Scientist: This site on an acyl carrier protein from Bacillaceae poses a chemical problem: its exposed leucines, valine, isoleucine and phenylalanine lie among polar and charged groups, and a binder has to accommodate both kinds of surface.

The target sequence is: MKIAFEIVAKHISEIAHVPIDNIKKESKFQDDLGIDSLKLVNLFIQLAEVTGVEFNRFLLAEDLKTVGGIYFAITKGEDNDNN

The starting minibinder, 94 residues long, is: SSPPLSKKEQRKIAEMILDFLDKLDKIVEADEAESAEKGEEGLAPKTLKEAEKLLEKSAKKLEKYLKKEGVSKEEIKEILKGMRELAKMELERN

Computed backbone of the complex, before any changes:
């Protein structure tokens, strides 16, 4: 199943208490959204359950400090496997 | 390449990382309260040293678990790198 950015942004919005429209791929979890490392790991757990992506894939992200980095880690497994 | 991790194994990894970050957060919170009282900015050198020792100990525990579960050396390195990046986020939050 292809994961829409909006699904990822919705979970971030709920954890950060930030309007979903303010969440961009360039957003930094700590600096822009106030998501500390504890909240970030809880986000990874939630996304793993919703998406079926292994939890450890989020730890392997090239840039786990930005929304786009996490989104790329999720979609990389989907798109690269097909291509 | 490692075999896929079971849901139980994934949960254990998450729990070990959360436990580490919770302990690290307490170390940082104690420094922030003391630093705010004194009007100082940033983490004290003592706090950074304590955080580093906690990270080393926690990373060794996680590495030992991952080796036991048959995770490849390359994937272990990347997981531990992710753990260190999370620690860095916590140390830079002030």
């Amino acid at each position: 199943m292809k994961i829409a950015f909006e699904i990822v942004a919705k979970h971030i919005s709920e954890i950060a208490h930030v309007p979903i429209d303010n969440i961009k791929k360039e957003s930094k979890f700590q600096d822009d959204l106030g998501i500390d490392s504890l909240k970030l790991v809880n986000l990874f757990i939630q996304l793993a359950e919703v998406t079926g992506v292994e939890f450890n894939r989020f730890l392997l992200a090239e840039d786990l400090k930005t929304v786009g980095g996490i989104y790329f880690a999720i979609t990389k497994g989907e798109d690269n496997d097909n291509n | 390449s490692s075999p896929p991790l079971s849901k139980k194994e994934q949960r254990k990894i998450a729990e070990m990382i959360l436990d580490f970050l919770d302990k690290l957060d307490k170390i940082v919170e104690a420094d922030e309260a003391e630093s705010a009282e004194k009007g100082e900015e940033g983490l004290a050198p003592k706090t950074l040293k304590e955080a580093e020792k906690l990270l080393e100990k926690s990373a060794k525990k996680l590495e030992k678990y991952l080796k036991k579960e048959g995770v490849s050396k390359e994937e272990i390195k990347e997981i531990l790198k992710g753990m260190r990046e999370l620690a860095k986020m916590e140390l830079e939050r002030n």

How do they meet?

Colleague: Binder helix 1 lies against target L38, V41, I45 and F55, while helix 3 reaches target S37, L60, L64 and K65. These structures, and every verdict on whether a mutation strengthens, weakens or preserves binding, are computed rather than measured. Each round is compared with the working design, the best one so far.

Scientist: What does G82A do to binding?

Colleague: Binding is predicted to become stronger. In helix 3, glycine only grazes target L59 and L64. Alanine sets a methyl group against L59, and binder I79 joins it there, although binder E75 loses a hydrogen bond to target N56. Better packing and alanine's greater preference for helices may both contribute. G82A enters the working design.

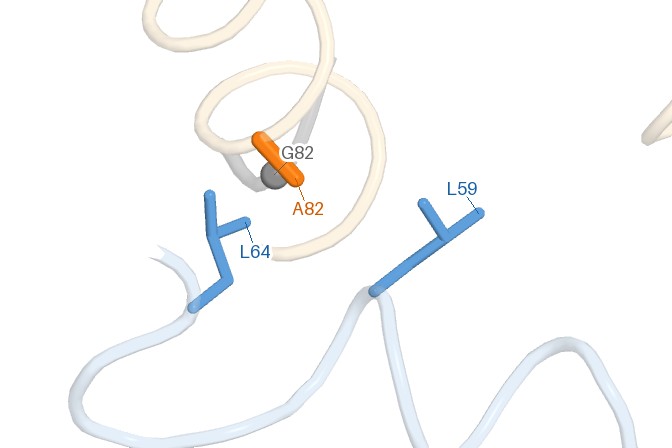
G82A near target L59 and L64, with the old side chain gray, the new one orange and target residues blue. In every panel, a dashed line is a polar contact in that particular model; the text follows the consensus of the predictions, so the two can differ.

Scientist: Would E75M hurt how the binder sticks?

Colleague: Yes, it's predicted to hurt. This helix 3 glutamate rests against target L60, whereas methionine only brushes target N56. Binder I79 also leaves target L59, and binder M89 leaves target S37. The more hydrophobic side chain apparently finds no useful surface, so E75 stays.

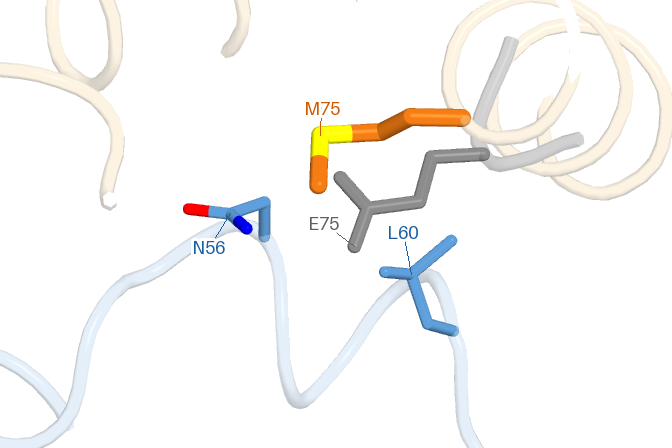
E75M with target N56 and L60.

Scientist: True or false: the A44S variant and the working design bind about equally?

Colleague: True, according to the prediction. This binder loop position makes no lasting contact with the target as either residue, so the added hydroxyl has no evident partner there. Alanine stays.

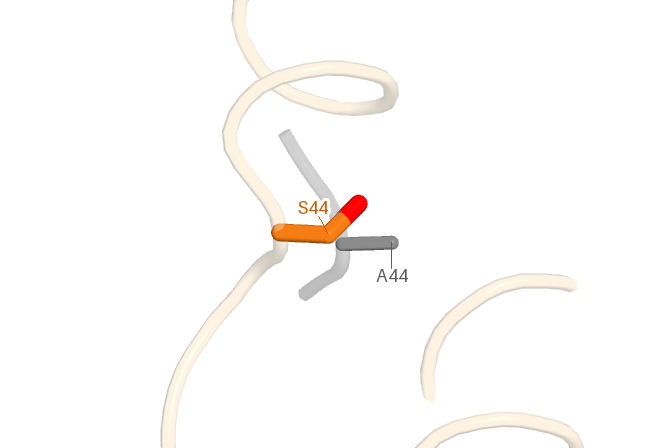
A44S, with no target residue close enough to be drawn.

Scientist: What consequence does Q10Y have?

Colleague: Predicted binding becomes much weaker. From helix 1, glutamine lies against target E54 and F55 and hydrogen-bonds to the F55 backbone. Tyrosine gives up F55, bonding to E54 and touching target N56 instead. The backbone of binder L5 also loses its hydrogen bond to E54. The rigid ring probably cannot reproduce glutamine's geometry, and Q10 is kept.

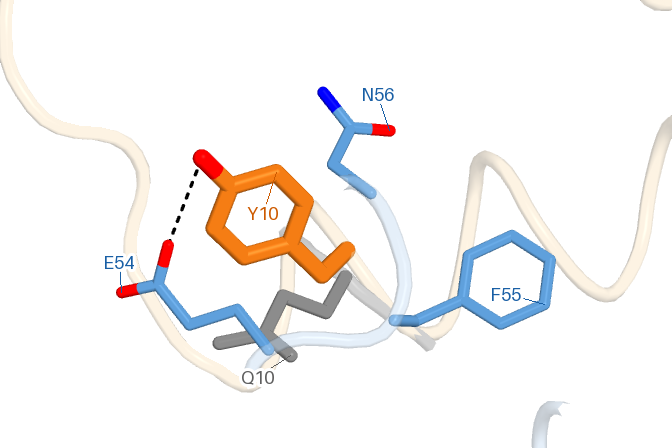
Q10Y with target E54, F55 and N56.

Scientist: Would D22E hurt binding?

Colleague: No, no real effect is expected. The longer side chain turns a glancing contact between this helix 1 position and target L38 into proper packing, but that seems to add little. The mutation isn't carried forward.

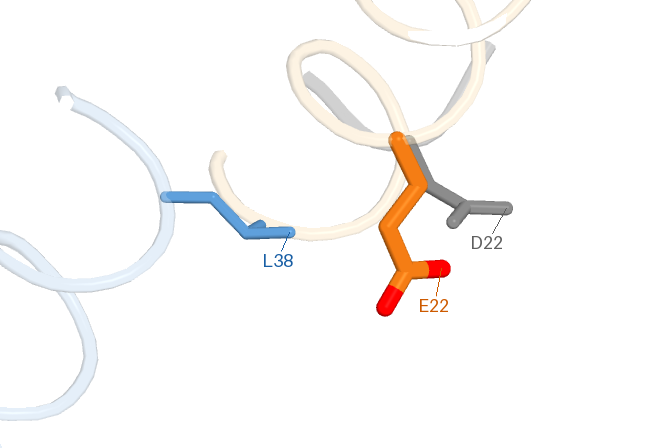
D22E beside target L38.

Scientist: Suppose I claim that E92R binds about as well as the working design. True or false?

Colleague: True, as modelled. Near the end of helix 3, glutamate scarcely reaches target Q30. Arginine puts a positive charge near target K65, which could repel it, though water may screen the charges at this edge. E92 remains.

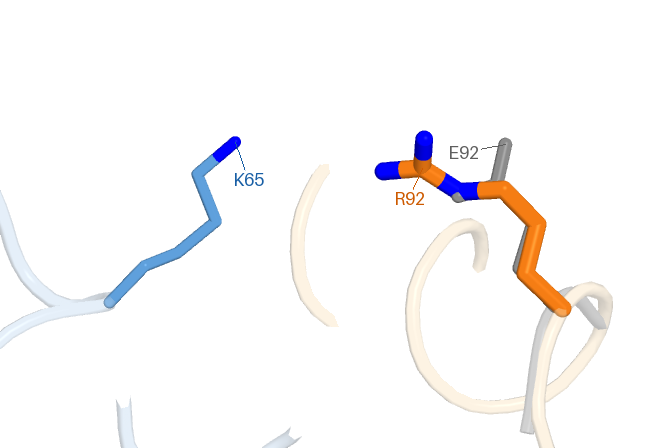
E92R beside target K65.

Scientist: How does E85L affect binding?

Colleague: Predicted binding is essentially unchanged. This helix 3 position trades a salt bridge with target K65 for packing against K65 and neighbouring L64. Binder M89 also loses some contacts, and binder E90 loses its hydrogen bond to target S37. The gains and losses may cancel, and the working design keeps E85.

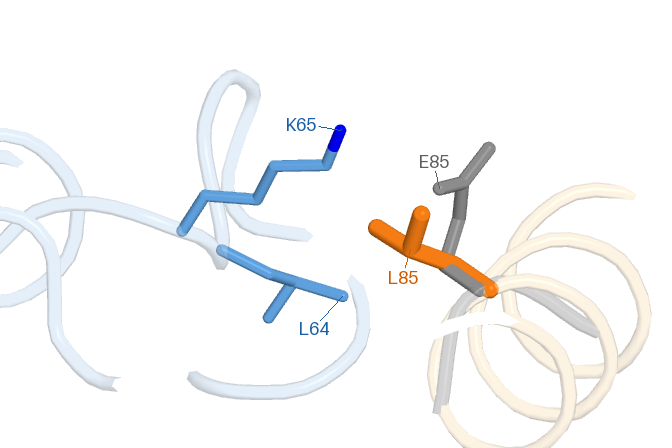
E85L with target L64 and K65.

Scientist: Would A82Y weaken the binder's hold?

Colleague: Yes, it's predicted to hurt badly. Alanine touches target L59, and tyrosine reaches target F44 and L64 as well. However, binder E78 comes off target L60, binder Q10 stops packing against target F55, and binder E85 loses its salt bridge. The ring probably takes up too much room for the surrounding interface to sit as before. A82 stays.

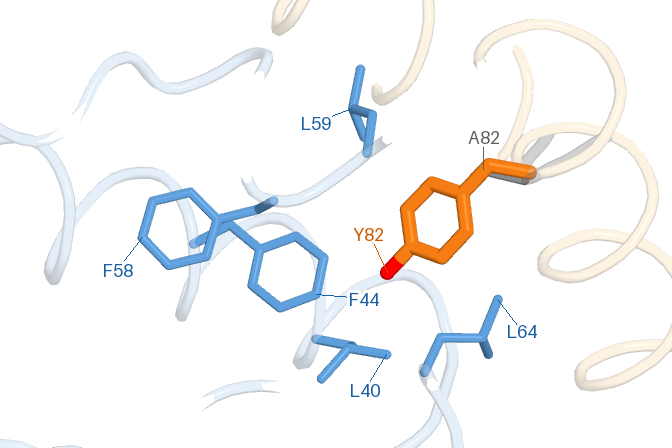
A82Y among target L40, F44, F58, L59 and L64.

Scientist: True or false: D25V leaves binding about the same?

Colleague: True, the predictions are about equal. Aspartate and valine both just skim target L38 from helix 1. Binder E90 engages target S37 more closely and binder M89 swaps target K65 for D36, without evident benefit. D25 is retained.

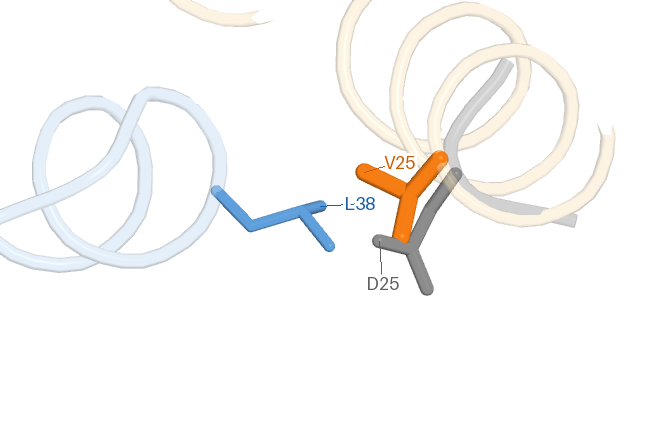
D25V beside target L38.

Scientist: What follows from A14S?

Colleague: No real change in computed binding. Serine fits against target I45 and F55 just as alanine does. Small size may matter more than strict hydrophobicity at this helix 1 position, though nothing larger tests that idea. Alanine remains.

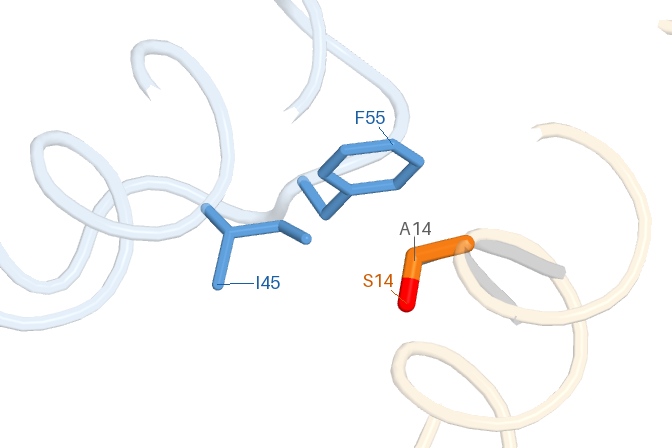
A14S with target I45 and F55.

Scientist: Would D19S hurt?

Colleague: No, it's expected to make little difference. Although this position is in helix 1, neither residue keeps in contact with the target, so its charge appears dispensable for binding. The working design is unchanged.

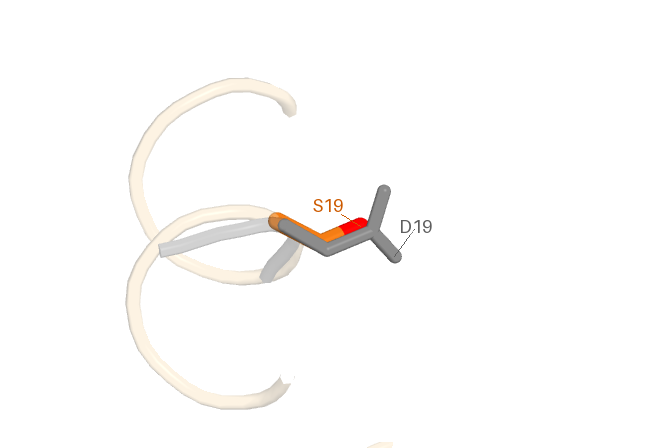
D19S, with no target residue near enough to be shown.

Scientist: My claim is that the D22K variant and the working design bind about equally. Is that true?

Colleague: Yes, in the prediction. Lysine lies against target L38, which aspartate hardly reaches, and binder I13 picks up target F55. Since glutamate is also neutral in effect, this position seems indifferent to the sign of its charge. D22 stays.

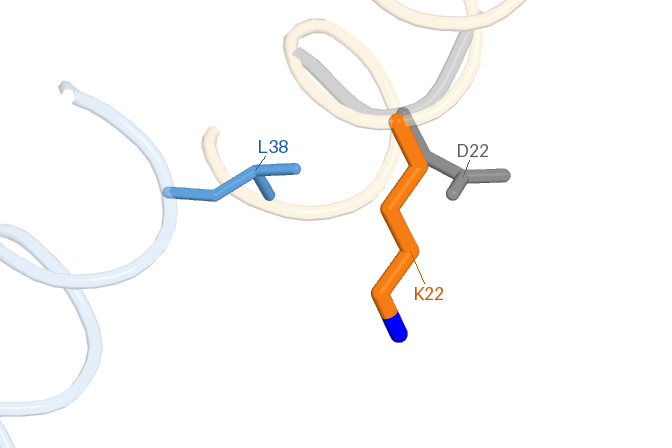
D22K beside target L38.

Scientist: What does E75R do to binding?

Colleague: Binding is predicted to become far weaker. Arginine gives up glutamate's packing against target L60 and only grazes L60 and N56. As with methionine, binder I79 and M89 lose target L59 and S37, respectively, and here the salt bridge from binder E85 to target K65 goes too. Helix 1 gains some packing, but helix 3 seems less well seated. E75 is kept.

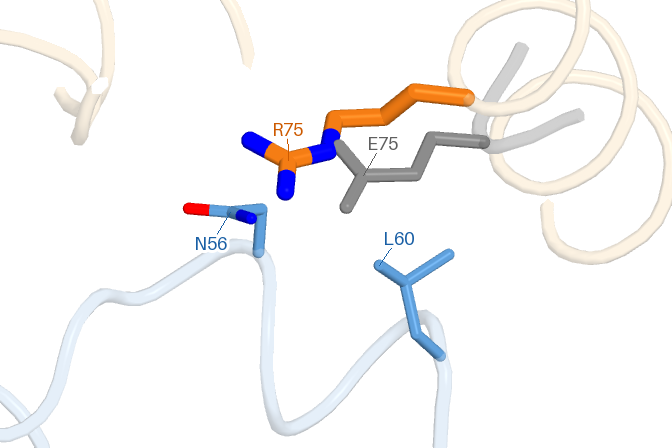
E75R with target N56 and L60.

Scientist: Would M89D hurt how it sticks?

Colleague: No, the modelled binding is about the same. This helix 3 methionine touches target Q30, S37, L40 and K65, with a backbone hydrogen bond to Q30. Aspartate replaces all that with a salt bridge to K65. The new charge pair, along with added packing from binder I13, I17 and I79, may compensate. M89 stays.

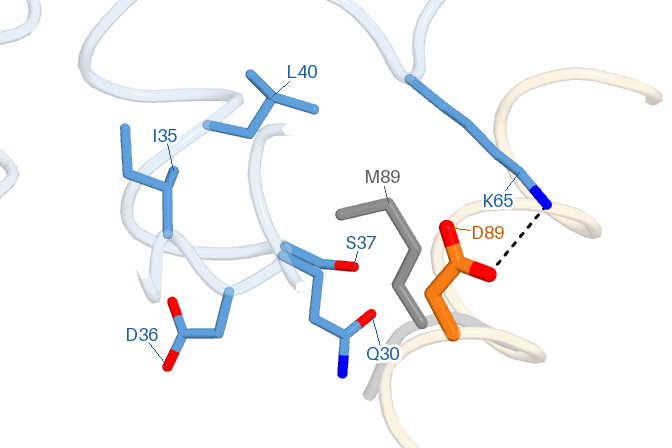
M89D among target Q30, I35, D36, S37, L40 and K65.

Scientist: True or false: D25E binds about as well as the working design?

Colleague: True, as computed. Glutamate makes fuller contact with target L38 but brings its charge near target D36. The salt bridge from binder E85 and the hydrogen bond from binder E90 are also lost. The extra packing may offset those costs, and the mutation isn't adopted.

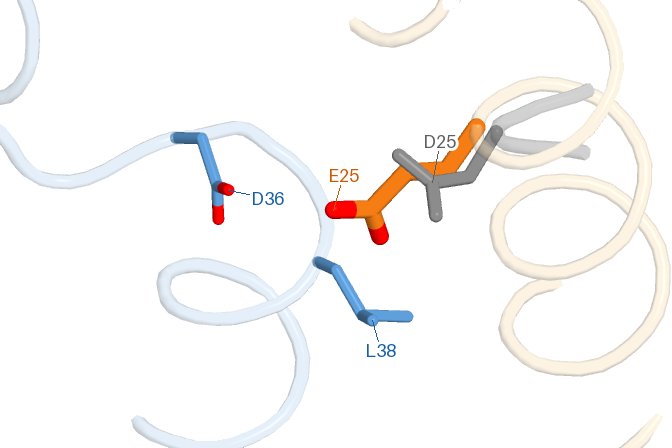
D25E with target D36 and L38.

Scientist: What is the consequence of L18N?

Colleague: Predicted binding becomes weaker. Both residues touch target V41 from helix 1, so the contacts alone don't explain it. A plausible reason is that asparagine's amide must shed water to lie against a nonpolar surface that suits leucine. L18 is retained.

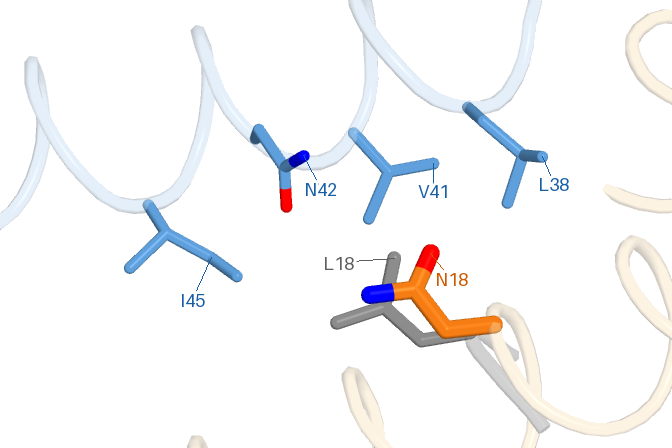
L18N with target L38, V41, N42 and I45.

Scientist: Would E90M hurt binding?

Colleague: No, it's actually predicted to help. Late in helix 3, glutamate hydrogen-bonds to target S37 but sits near the negative charge of target D36. Methionine removes that pairing of like charges, lies against S37 and makes a backbone hydrogen bond with it. Binder I17 and L21 also gain target V41, and binder L18 gains target I45, although binder I79 and Q10 lose some packing. Less repulsion and a closer fit of helix 1 probably both contribute. E90M joins G82A in the working design.

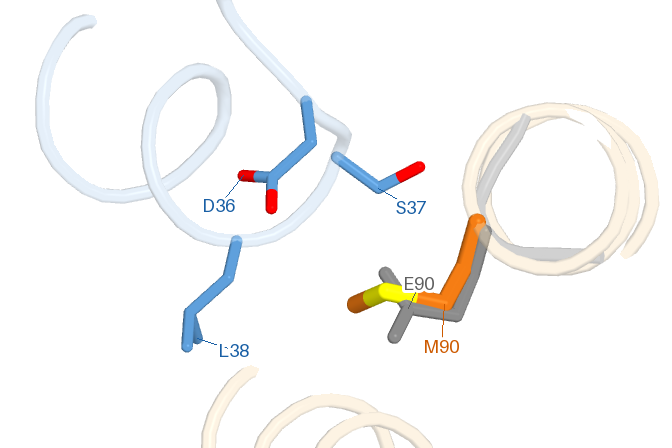
E90M with target D36, S37 and L38.

Scientist: True or false: the E75V variant and this working design bind about equally?

Colleague: True, they're predicted to be about equal. Valine only brushes target L60, where glutamate rests against it, and binder E85 loses its salt bridge. So a negative charge isn't essential at binder position 75, at least with M90 present. Methionine and arginine may suffer from their length or shape, though they are compared in a different background. E75 stays.

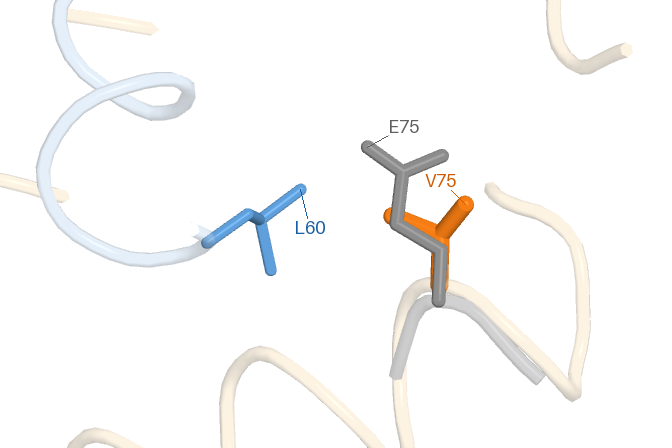
E75V beside target L60.

Scientist: Which design comes out best overall?

Colleague: G82A+E90M, which is predicted to bind far better than the starting design and has a confidently modelled interface.

Its sequence is: SSPPLSKKEQRKIAEMILDFLDKLDKIVEADEAESAEKGEEGLAPKTLKEAEKLLEKSAKKLEKYLKKEGVSKEEIKEILKAMRELAKMMLERN

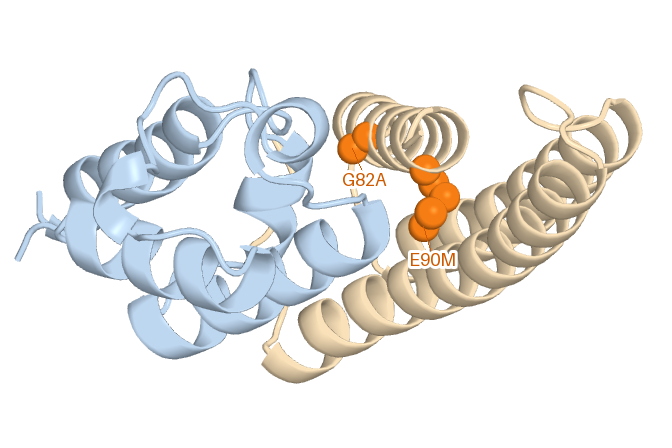
The whole final complex, with the target pale blue, the binder pale orange and the side chains that differ from the start as orange spheres.

Scientist: What does this target want from a binder, then?

Colleague: The predictions favor a hydrophobic face on helix 1, with binder A14, I17, L18 and L21 covering target L38, V41, I45, F55 and L59. Serine is tolerated at binder position 14, but leucine is preferred to asparagine at 18. Beside that face, they favor keeping binder Q10 bonded to the backbone of target F55, and the backbone of binder L5 bonded to target E54.

On helix 3, they favor alanine at 82 against target L59, where glycine seems too small and tyrosine much too large. Binder L86 covers target S37 and V41. Position 90 does better with uncharged methionine than with glutamate near target D36, which in the final model forms a salt bridge with binder R93. At binder position 75, next to target L60, glutamate or valine serves, while methionine and especially arginine are best avoided.

Binder positions 19, 22, 25, 44, 85, 89 and 92 accept the mutations tried with little predicted change. An added contact at one position is therefore no promise of improvement: the predictions favor side chains whose size and charge let both helices sit well together.